The target was a DsrE family protein from Archaea.

Target sequence: MLMASRVLVIVATGDREKALAGLMYAKNASKYGWVEDVKLILFGPSERLAAEDEEVGGRVRELSHLHPYACKAVSDRYETSERLRELGVEVEYVGSIVSRFIKEGYTPLVW

Starting nanobody, numbered sequentially along the chain: QVQLVESGGGPVEAGGSLRLSCAASGRTSDIYAMAWFRQAPGKEREFLSVLFWSSGYTSIADSVKGRFTMSRDPAKITVYLQMNGLKPEDTAVYYCAANTNPRGSRYNRESYYNDWGQGTQVTVSS

Predicted starting complex, target first:
Amino acid sequence: MLMASRVLVIVATGDREKALAGLMYAKNASKYGWVEDVKLILFGPSERLAAEDEEVGGRVRELSHLHPYACKAVSDRYETSERLRELGVEVEYVGSIVSRFIKEGYTPLVW
Amino acid sequence: QVQLVESGGGPVEAGGSLRLSCAASGRTSDIYAMAWFRQAPGKEREFLSVLFWSSGYTSIADSVKGRFTMSRDPAKITVYLQMNGLKPEDTAVYYCAANTNPRGSRYNRESYYNDWGQGTQVTVSS
Repeated sequence: MLMASRVLVIVATGDREKALAGLMYAKNASKYGWVEDVKLILFGPSERLAAEDEEVGGRVRELSHLHPYACKAVSDRYETSERLRELGVEVEYVGSIVSRFIKEGYTPLVW
Repeated sequence: QVQLVESGGGPVEAGGSLRLSCAASGRTSDIYAMAWFRQAPGKEREFLSVLFWSSGYTSIADSVKGRFTMSRDPAKITVYLQMNGLKPEDTAVYYCAANTNPRGSRYNRESYYNDWGQGTQVTVSS
């Protein structure tokens, strides 16, 4: 048996089109089973983008099944934590979460 | 762990409507998602819909899209399945399920859910 493929999609960009592309990859990779599992993290400028841009936020809400996280340190600074939670995003300190996913065999892809 | 109790099933004529309810109790703060499945005689359980608790986002199976909708009452920790345009083919035991410890992302699989109700029978006559 081959090792399972697992991907951690990290969307960190403030560029709207790049963020949408990363979210589209996360959606399709999960939907079509291109890999065994997909997880999602919003980090840095993309947290504000998700909280403030209706299309980006809508795409994030549709990905609740990927258990999305956002970094608490960033979201507290920008006052976006409540908005992100309303989108289904768990707001936590993500450094240890990223490290845990890597230890569990997730390949990080960053946009 | 949560306990799930379905209600609202029963006999109904073809073309009719029913609303199923599933009330959750126990450690309900752990609920990540709740779902409806059904099992017709001699068939495997079929995924119908899921609701993710924090976002309110729902997804519904293509086979019932347009006829079934899922909703919730957060104050009662209850989800609903509104079933319209019922057909004899909808006759089944309908099950409520919950995920309280999310692993993976395949919400249309039975293994995604760790708590299940006993089911409620829906019987659609022609």

All structures and effects on binding described here were computed, and none was measured.

The first design carried S105->L in CDR3 and was predicted to bind far worse than the starting nanobody, which served as the reference. The serine had hydrogen-bonded to target D37 and packed against target H65. Leucine cannot form that side-chain bond, which may explain why no reliable binding mode emerged.

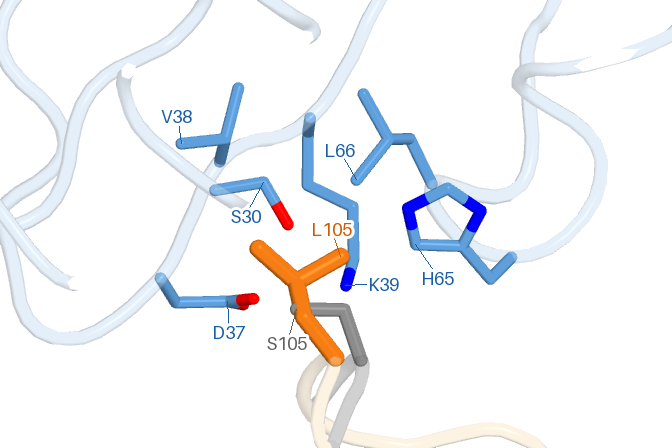
S105->L near target D37 and H65, with the old side chain in gray, the new one in orange and target residues in blue. The close-ups each come from a single predicted structure, whose polar contacts are dashed; the text follows the consensus of the predictions, so the two can differ.

With P102->T, also in CDR3, predicted binding was essentially unchanged. Threonine rested against target H67 as proline had, although the hydrogen bond from binder R106 to the backbone of target S30 disappeared. The reference was retained.

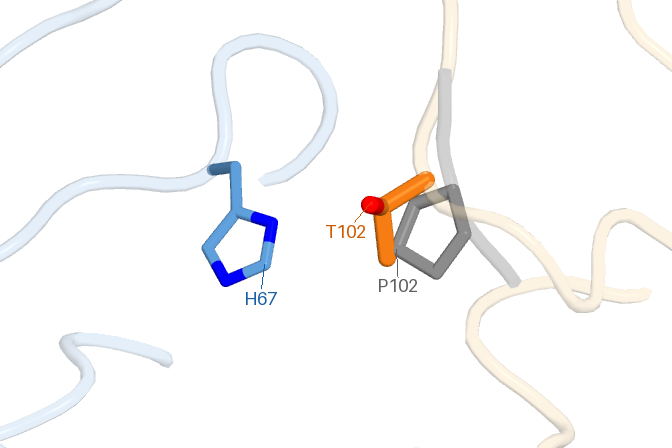
P102->T beside target H67.

The CDR3 pair R103->Y and S105->T strongly reduced predicted binding. R103 had made no stable contact, and threonine preserved the hydroxyl with which S105 had bonded to target D37. The reference contacts therefore did not explain why the modelled complex became uncertain.

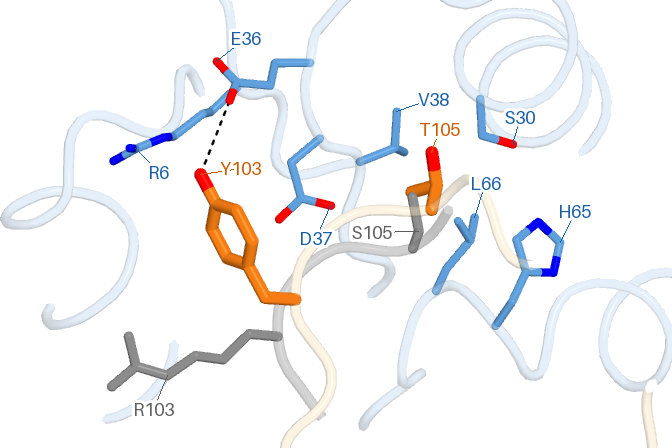
R103->Y and S105->T with target R6, S30, E36 and D37.

Combining S55->N in CDR2 with G104->E and Y107->V in CDR3 was predicted to be severely damaging. In the reference, S55 hydrogen-bonded to target R61 and S64, the G104 backbone bonded to target K39, and Y107 lay against target H65. All three sites changed together and no dependable pose remained, so the loss could not be assigned to one mutation.

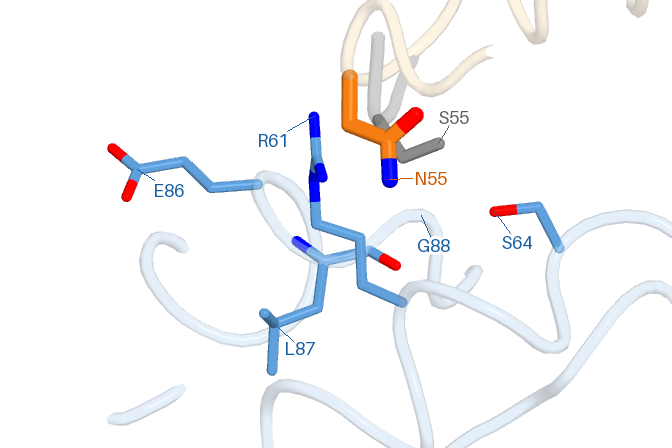
S55->N near target R61 and S64.

A design with Y32->G in CDR1 and G104->P and Y112->L in CDR3 was expected to reduce affinity sharply. Binder Y32 had packed on target H67 and bonded to the backbone of target S64 and H67, whereas Y112 only grazed target H65. Removing the Y32 ring and stiffening the backbone at 104, where proline also lacks an amide hydrogen, were both plausible reasons for the unresolved pose.

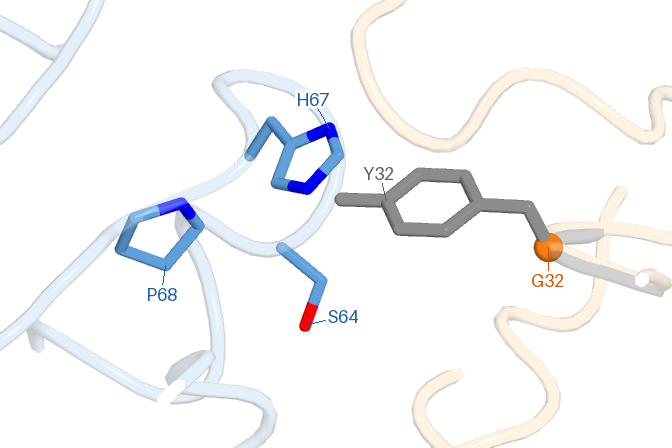
Y32->G with target S64, H67 and P68.

The mutations S54->Y and G56->V in CDR2, together with S105->Y, greatly reduced predicted binding. S54 and G56 had been marginal to the interface, while S105 supplied the bond to target D37. Three larger side chains may have crowded the contact surface, but without a credible pose this remained conjecture.

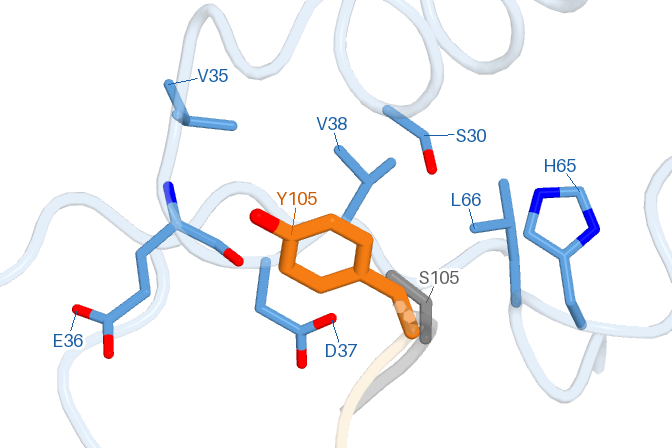
S105->Y among target S30, D37, V38 and H65.

N114->D in CDR3 was predicted to be tolerated, with no clear gain. Neither residue made a lasting contact with the target, so the added charge had no evident partner. The bond between binder R106 and target S30 was again lost at little apparent cost, and the reference stayed the same.

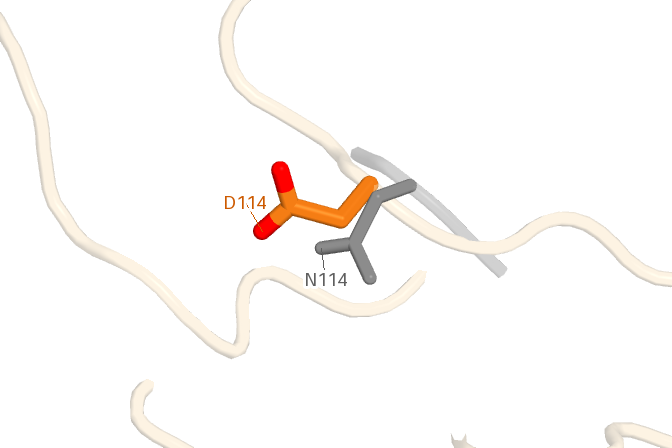
N114->D, with no target residue close enough to be drawn.

The design pairing Y32->A with F52->Y in CDR2 was predicted to bind much worse. Alanine removed the ring that had covered target H67, and tyrosine added a hydroxyl to the ring that had packed on target S64 and H65. Either could have disturbed this aromatic patch, and the nanobody could no longer be placed with confidence.

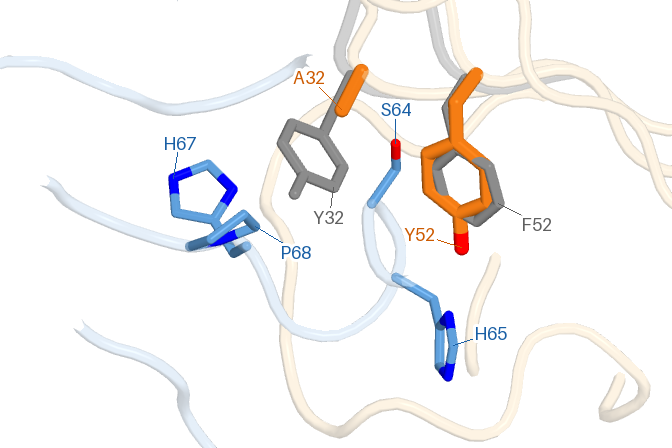
Y32->A and F52->Y with target S64, H65 and H67.

On its own, S55->H reduced predicted binding. Serine had bonded to target R61 through its backbone and to target S64 through its hydroxyl. The imidazole presumably could not reproduce that short-range geometry, and the resulting pose was uncertain.

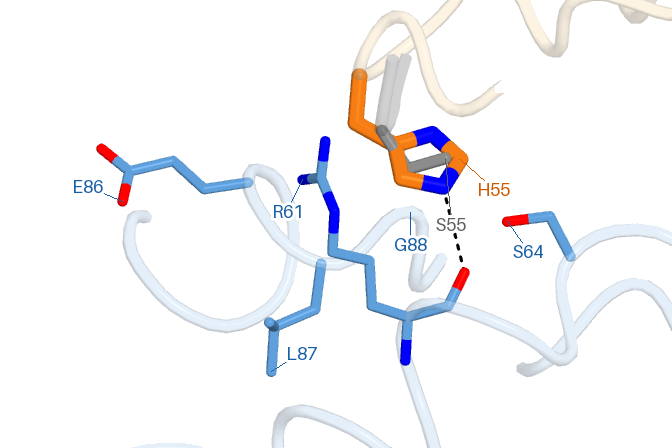
S55->H near target R61, S64 and G88.

Y32->F, R103->Y and S105->T together improved predicted binding, and this design became the reference. F32 gave up the tyrosine's hydrogen bonds but packed on target H65 and H67. Y103, replacing an unengaged arginine, lay against target R6, E36 and D37 and hydrogen-bonded to the first two. T105 bonded to the backbone of target S30 and packed on target S30, D37 and V38, while the G104 backbone switched from target K39 to D37 and R106 lost its bond to target S30. The same CDR3 pair had been damaging with tyrosine at binder position 32, so removing one hydroxyl made the difference in this background, perhaps by letting the loops settle in a shifted register.

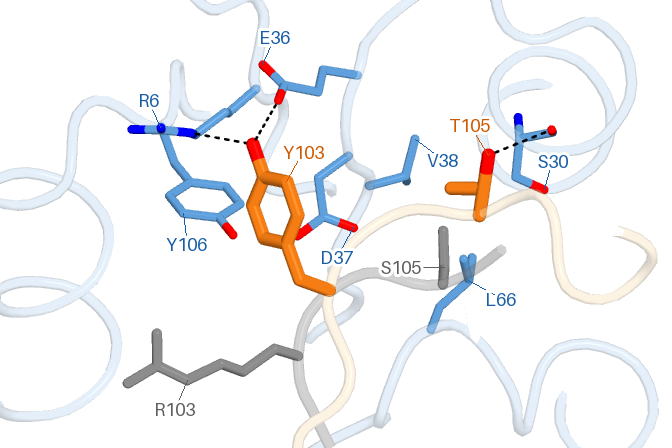
R103->Y and S105->T with target R6, S30, E36, D37 and V38.

Adding S54->R was expected to enhance affinity, and the mutation was carried into a new reference. Serine had only brushed target R85, E86 and G88. Arginine formed a salt bridge with target E90, hydrogen-bonded to target H67 and packed on target G88 and E90. Its length and positive charge probably brought an unused acidic site within reach.

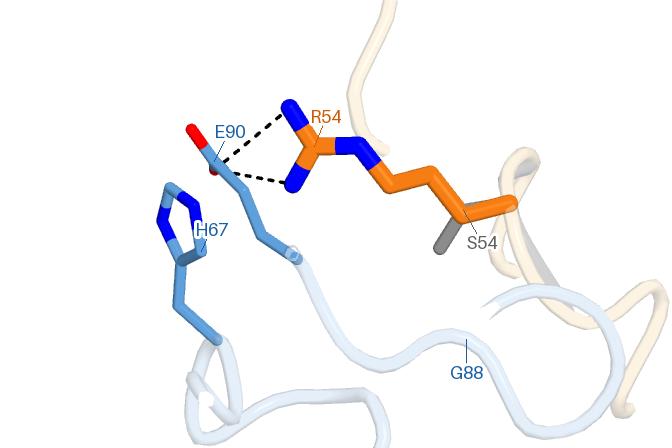
S54->R with target H67, G88 and E90.

Predicted binding fell steeply with S55->Y and the CDR3 mutation R109->G. R109 had no persistent target contact, whereas S55 still bonded to target R61 and S64. Losing the small hydrogen-bonding side chain was the more obvious explanation for the unreliable pose, although this design did not separate the two mutations.

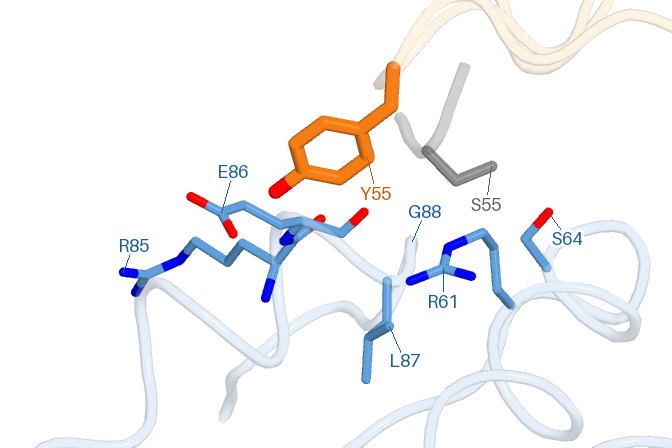
S55->Y near target R61, S64 and G88.

R54->K, T105->S and Y107->P were jointly predicted to be highly damaging, and no convincing complex was obtained. Lysine kept the charge but lacked the guanidinium that had engaged target E90 and H67. Serine dropped a methyl group from the residue packed among target S30, D37 and V38, and proline removed the ring on target H65 while constraining CDR3. Any of these could have contributed.

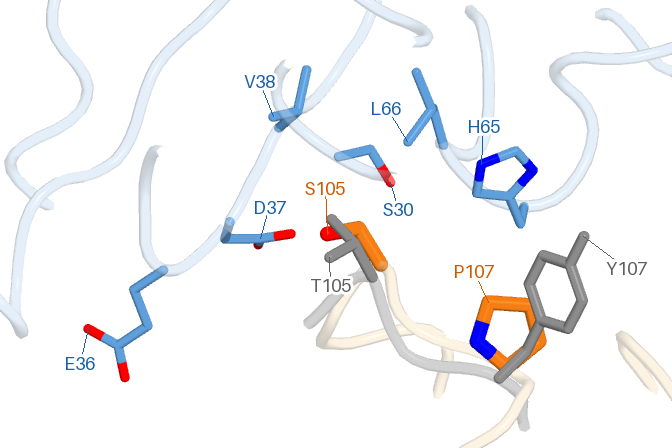
T105->S and Y107->P with target S30, D37, V38 and H65.

The single CDR3 mutation R106->G was predicted to bind worse than the reference. Arginine had made only glancing contact with target Y32 and G33, and glycine made no stable contact. So small a change in contacts did not readily explain the result, though added loop flexibility may have played a part.

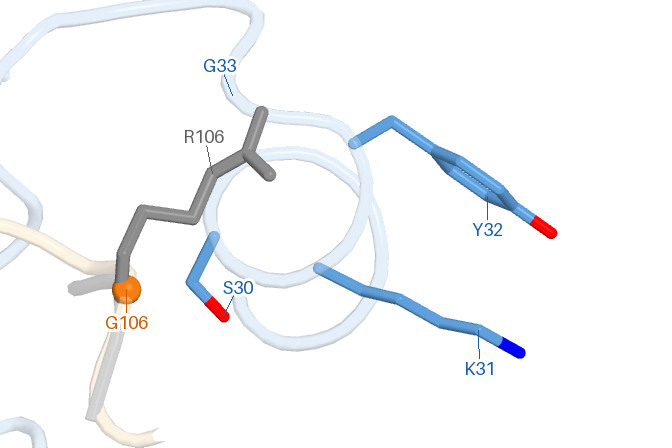
R106->G near target S30, K31, Y32 and G33.

G104->R caused a large reduction in predicted binding. The glycine backbone had bonded to target D37, but arginine found no steady partner and the interface rearranged. Binder Y103 lost its bond to target R6, R54 its bond to target H67, and F32 its packing on target H65. New contacts from T105 to target D37 and L66, and from G56 to target R61, evidently did not compensate. The loop seemed to need glycine's small size or backbone freedom here.

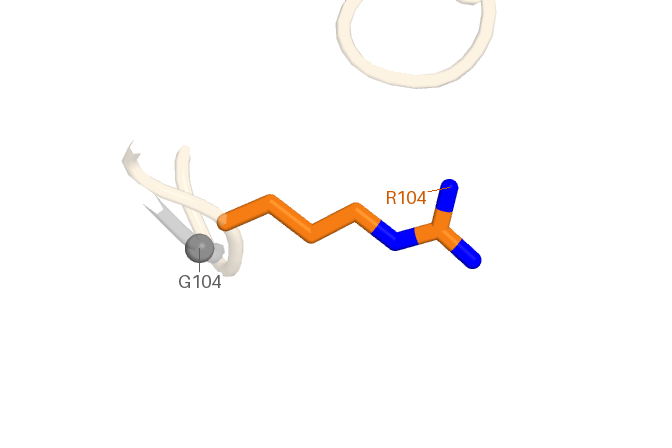
G104->R, with no target residue close enough to be drawn.

Introduced alone, S55->Y was expected to reduce affinity greatly, showing that the earlier loss had not required R109->G. A large ring replaced the serine bonded to target R61 and S64, and no trustworthy pose was found. With the rest of the reference unchanged, the ring apparently could not be accommodated.

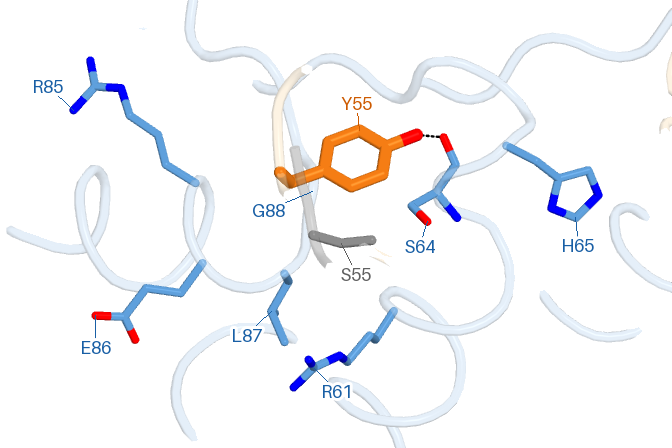
S55->Y with target R61, S64, H65 and G88.

The combination of R54->Y, Y57->V and Y103->I was predicted to bind far worse. It removed the charge paired with target E90, the CDR2 ring packed on target R61 and E62, and the hydroxyl bonded to target R6 and E36. The pose became indeterminate, and the share of each mutation was unknown.

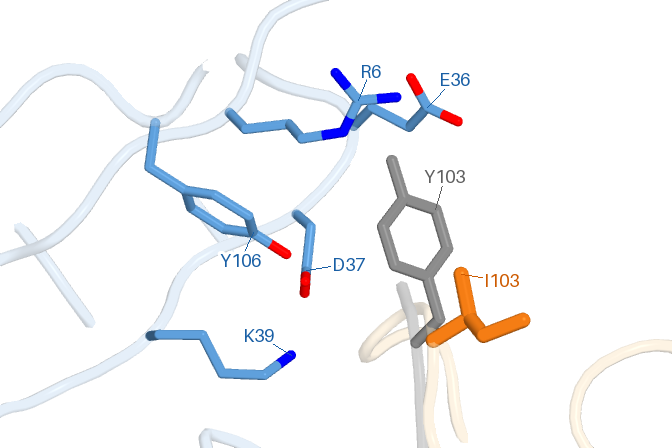
Y103->I with target R6, E36 and D37.

When S55->Y and R106->G were made together, predicted binding improved and the reference was replaced, although each had been damaging alone. Y55 exchanged the serine's hydrogen bonds for packing on target S64 and G88. G106 formed a main-chain hydrogen bond with target S30, Y107 packed on that residue and made a main-chain bond with target K31, and T105 bonded to the backbone of target V35. In return, F32 lost its packing on target H67, F52 on target S64 and R54 on target G88. Glycine may have let CDR3 lie closer to the target, in a pose that also made room for Y55.

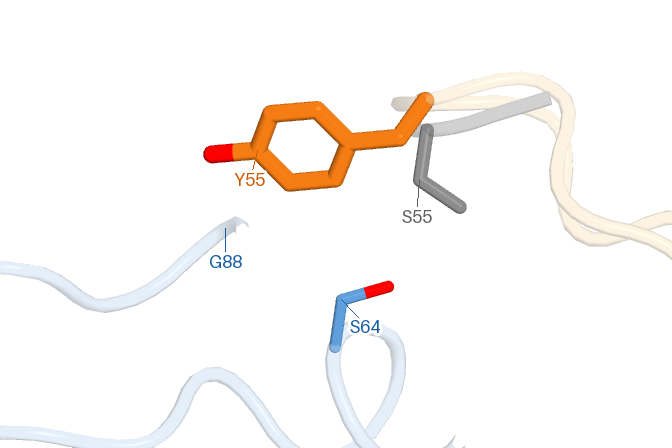
S55->Y beside target S64 and G88.

G104->A with G106->R was predicted to be very damaging. Both glycines had hydrogen-bonded through their backbones, to target D37 and S30 respectively, and no well-defined pose survived their replacement. Restoring R106 recreated the unfavorable pairing with Y55, so the effect of alanine could not be judged separately.

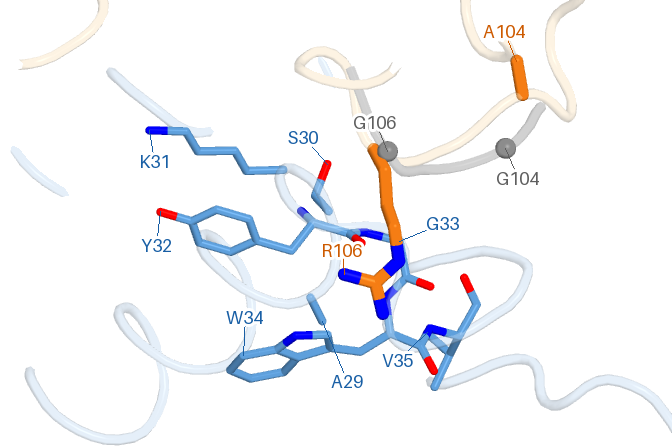
G104->A and G106->R near target S30, K31, Y32 and G33.

The best design overall carried Y32->F, S54->R, S55->Y, R103->Y, S105->T and R106->G. It was predicted to bind far better than the starting nanobody, with a confidently modelled interface.

Final sequence: QVQLVESGGGPVEAGGSLRLSCAASGRTSDIFAMAWFRQAPGKEREFLSVLFWRYGYTSIADSVKGRFTMSRDPAKITVYLQMNGLKPEDTAVYYCAANTNPYGTGYNRESYYNDWGQGTQVTVSS

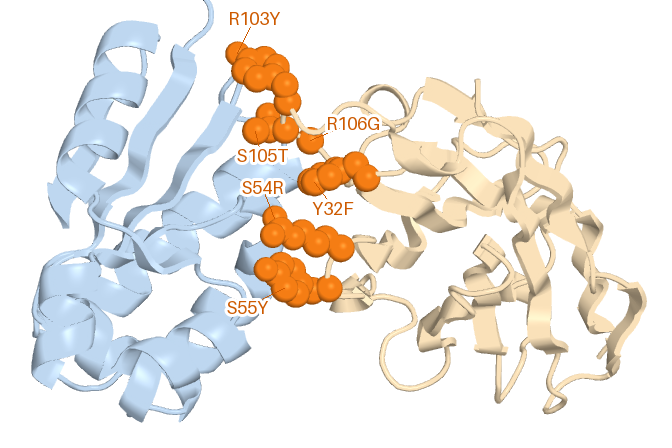
The final complex, with the target in pale blue, the binder in pale orange and side chains that differ from the start as orange spheres.

For this target, the predictions favored a CDR3 that lay closely along target residues 30 to 37 and bonded largely through its main chain. That arrangement used tyrosine at binder position 103 to engage target R6 and E36, glycine at 104 against target D37, a compact threonine at 105 and glycine at 106 against target S30. Binder Y107, N108 and R109 extended the hydrogen bonding to the backbone of target K31 and Y32. A second patch favored aromatic side chains, with binder F32 and F52 on target H65 and Y55 on target S64 and G88. Arginine at 54 was predicted to be advantageous when introduced, although its salt bridge with target E90 was not among the final design's main contacts.

The predictions argued against replacing G104, placing leucine or tyrosine at 105, or stripping the ring from binder position 32, though much of this evidence came from combined mutations. They also favored keeping coupled mutations together: Y103 and T105 were advantageous only alongside F32, and Y55 and G106 only alongside each other.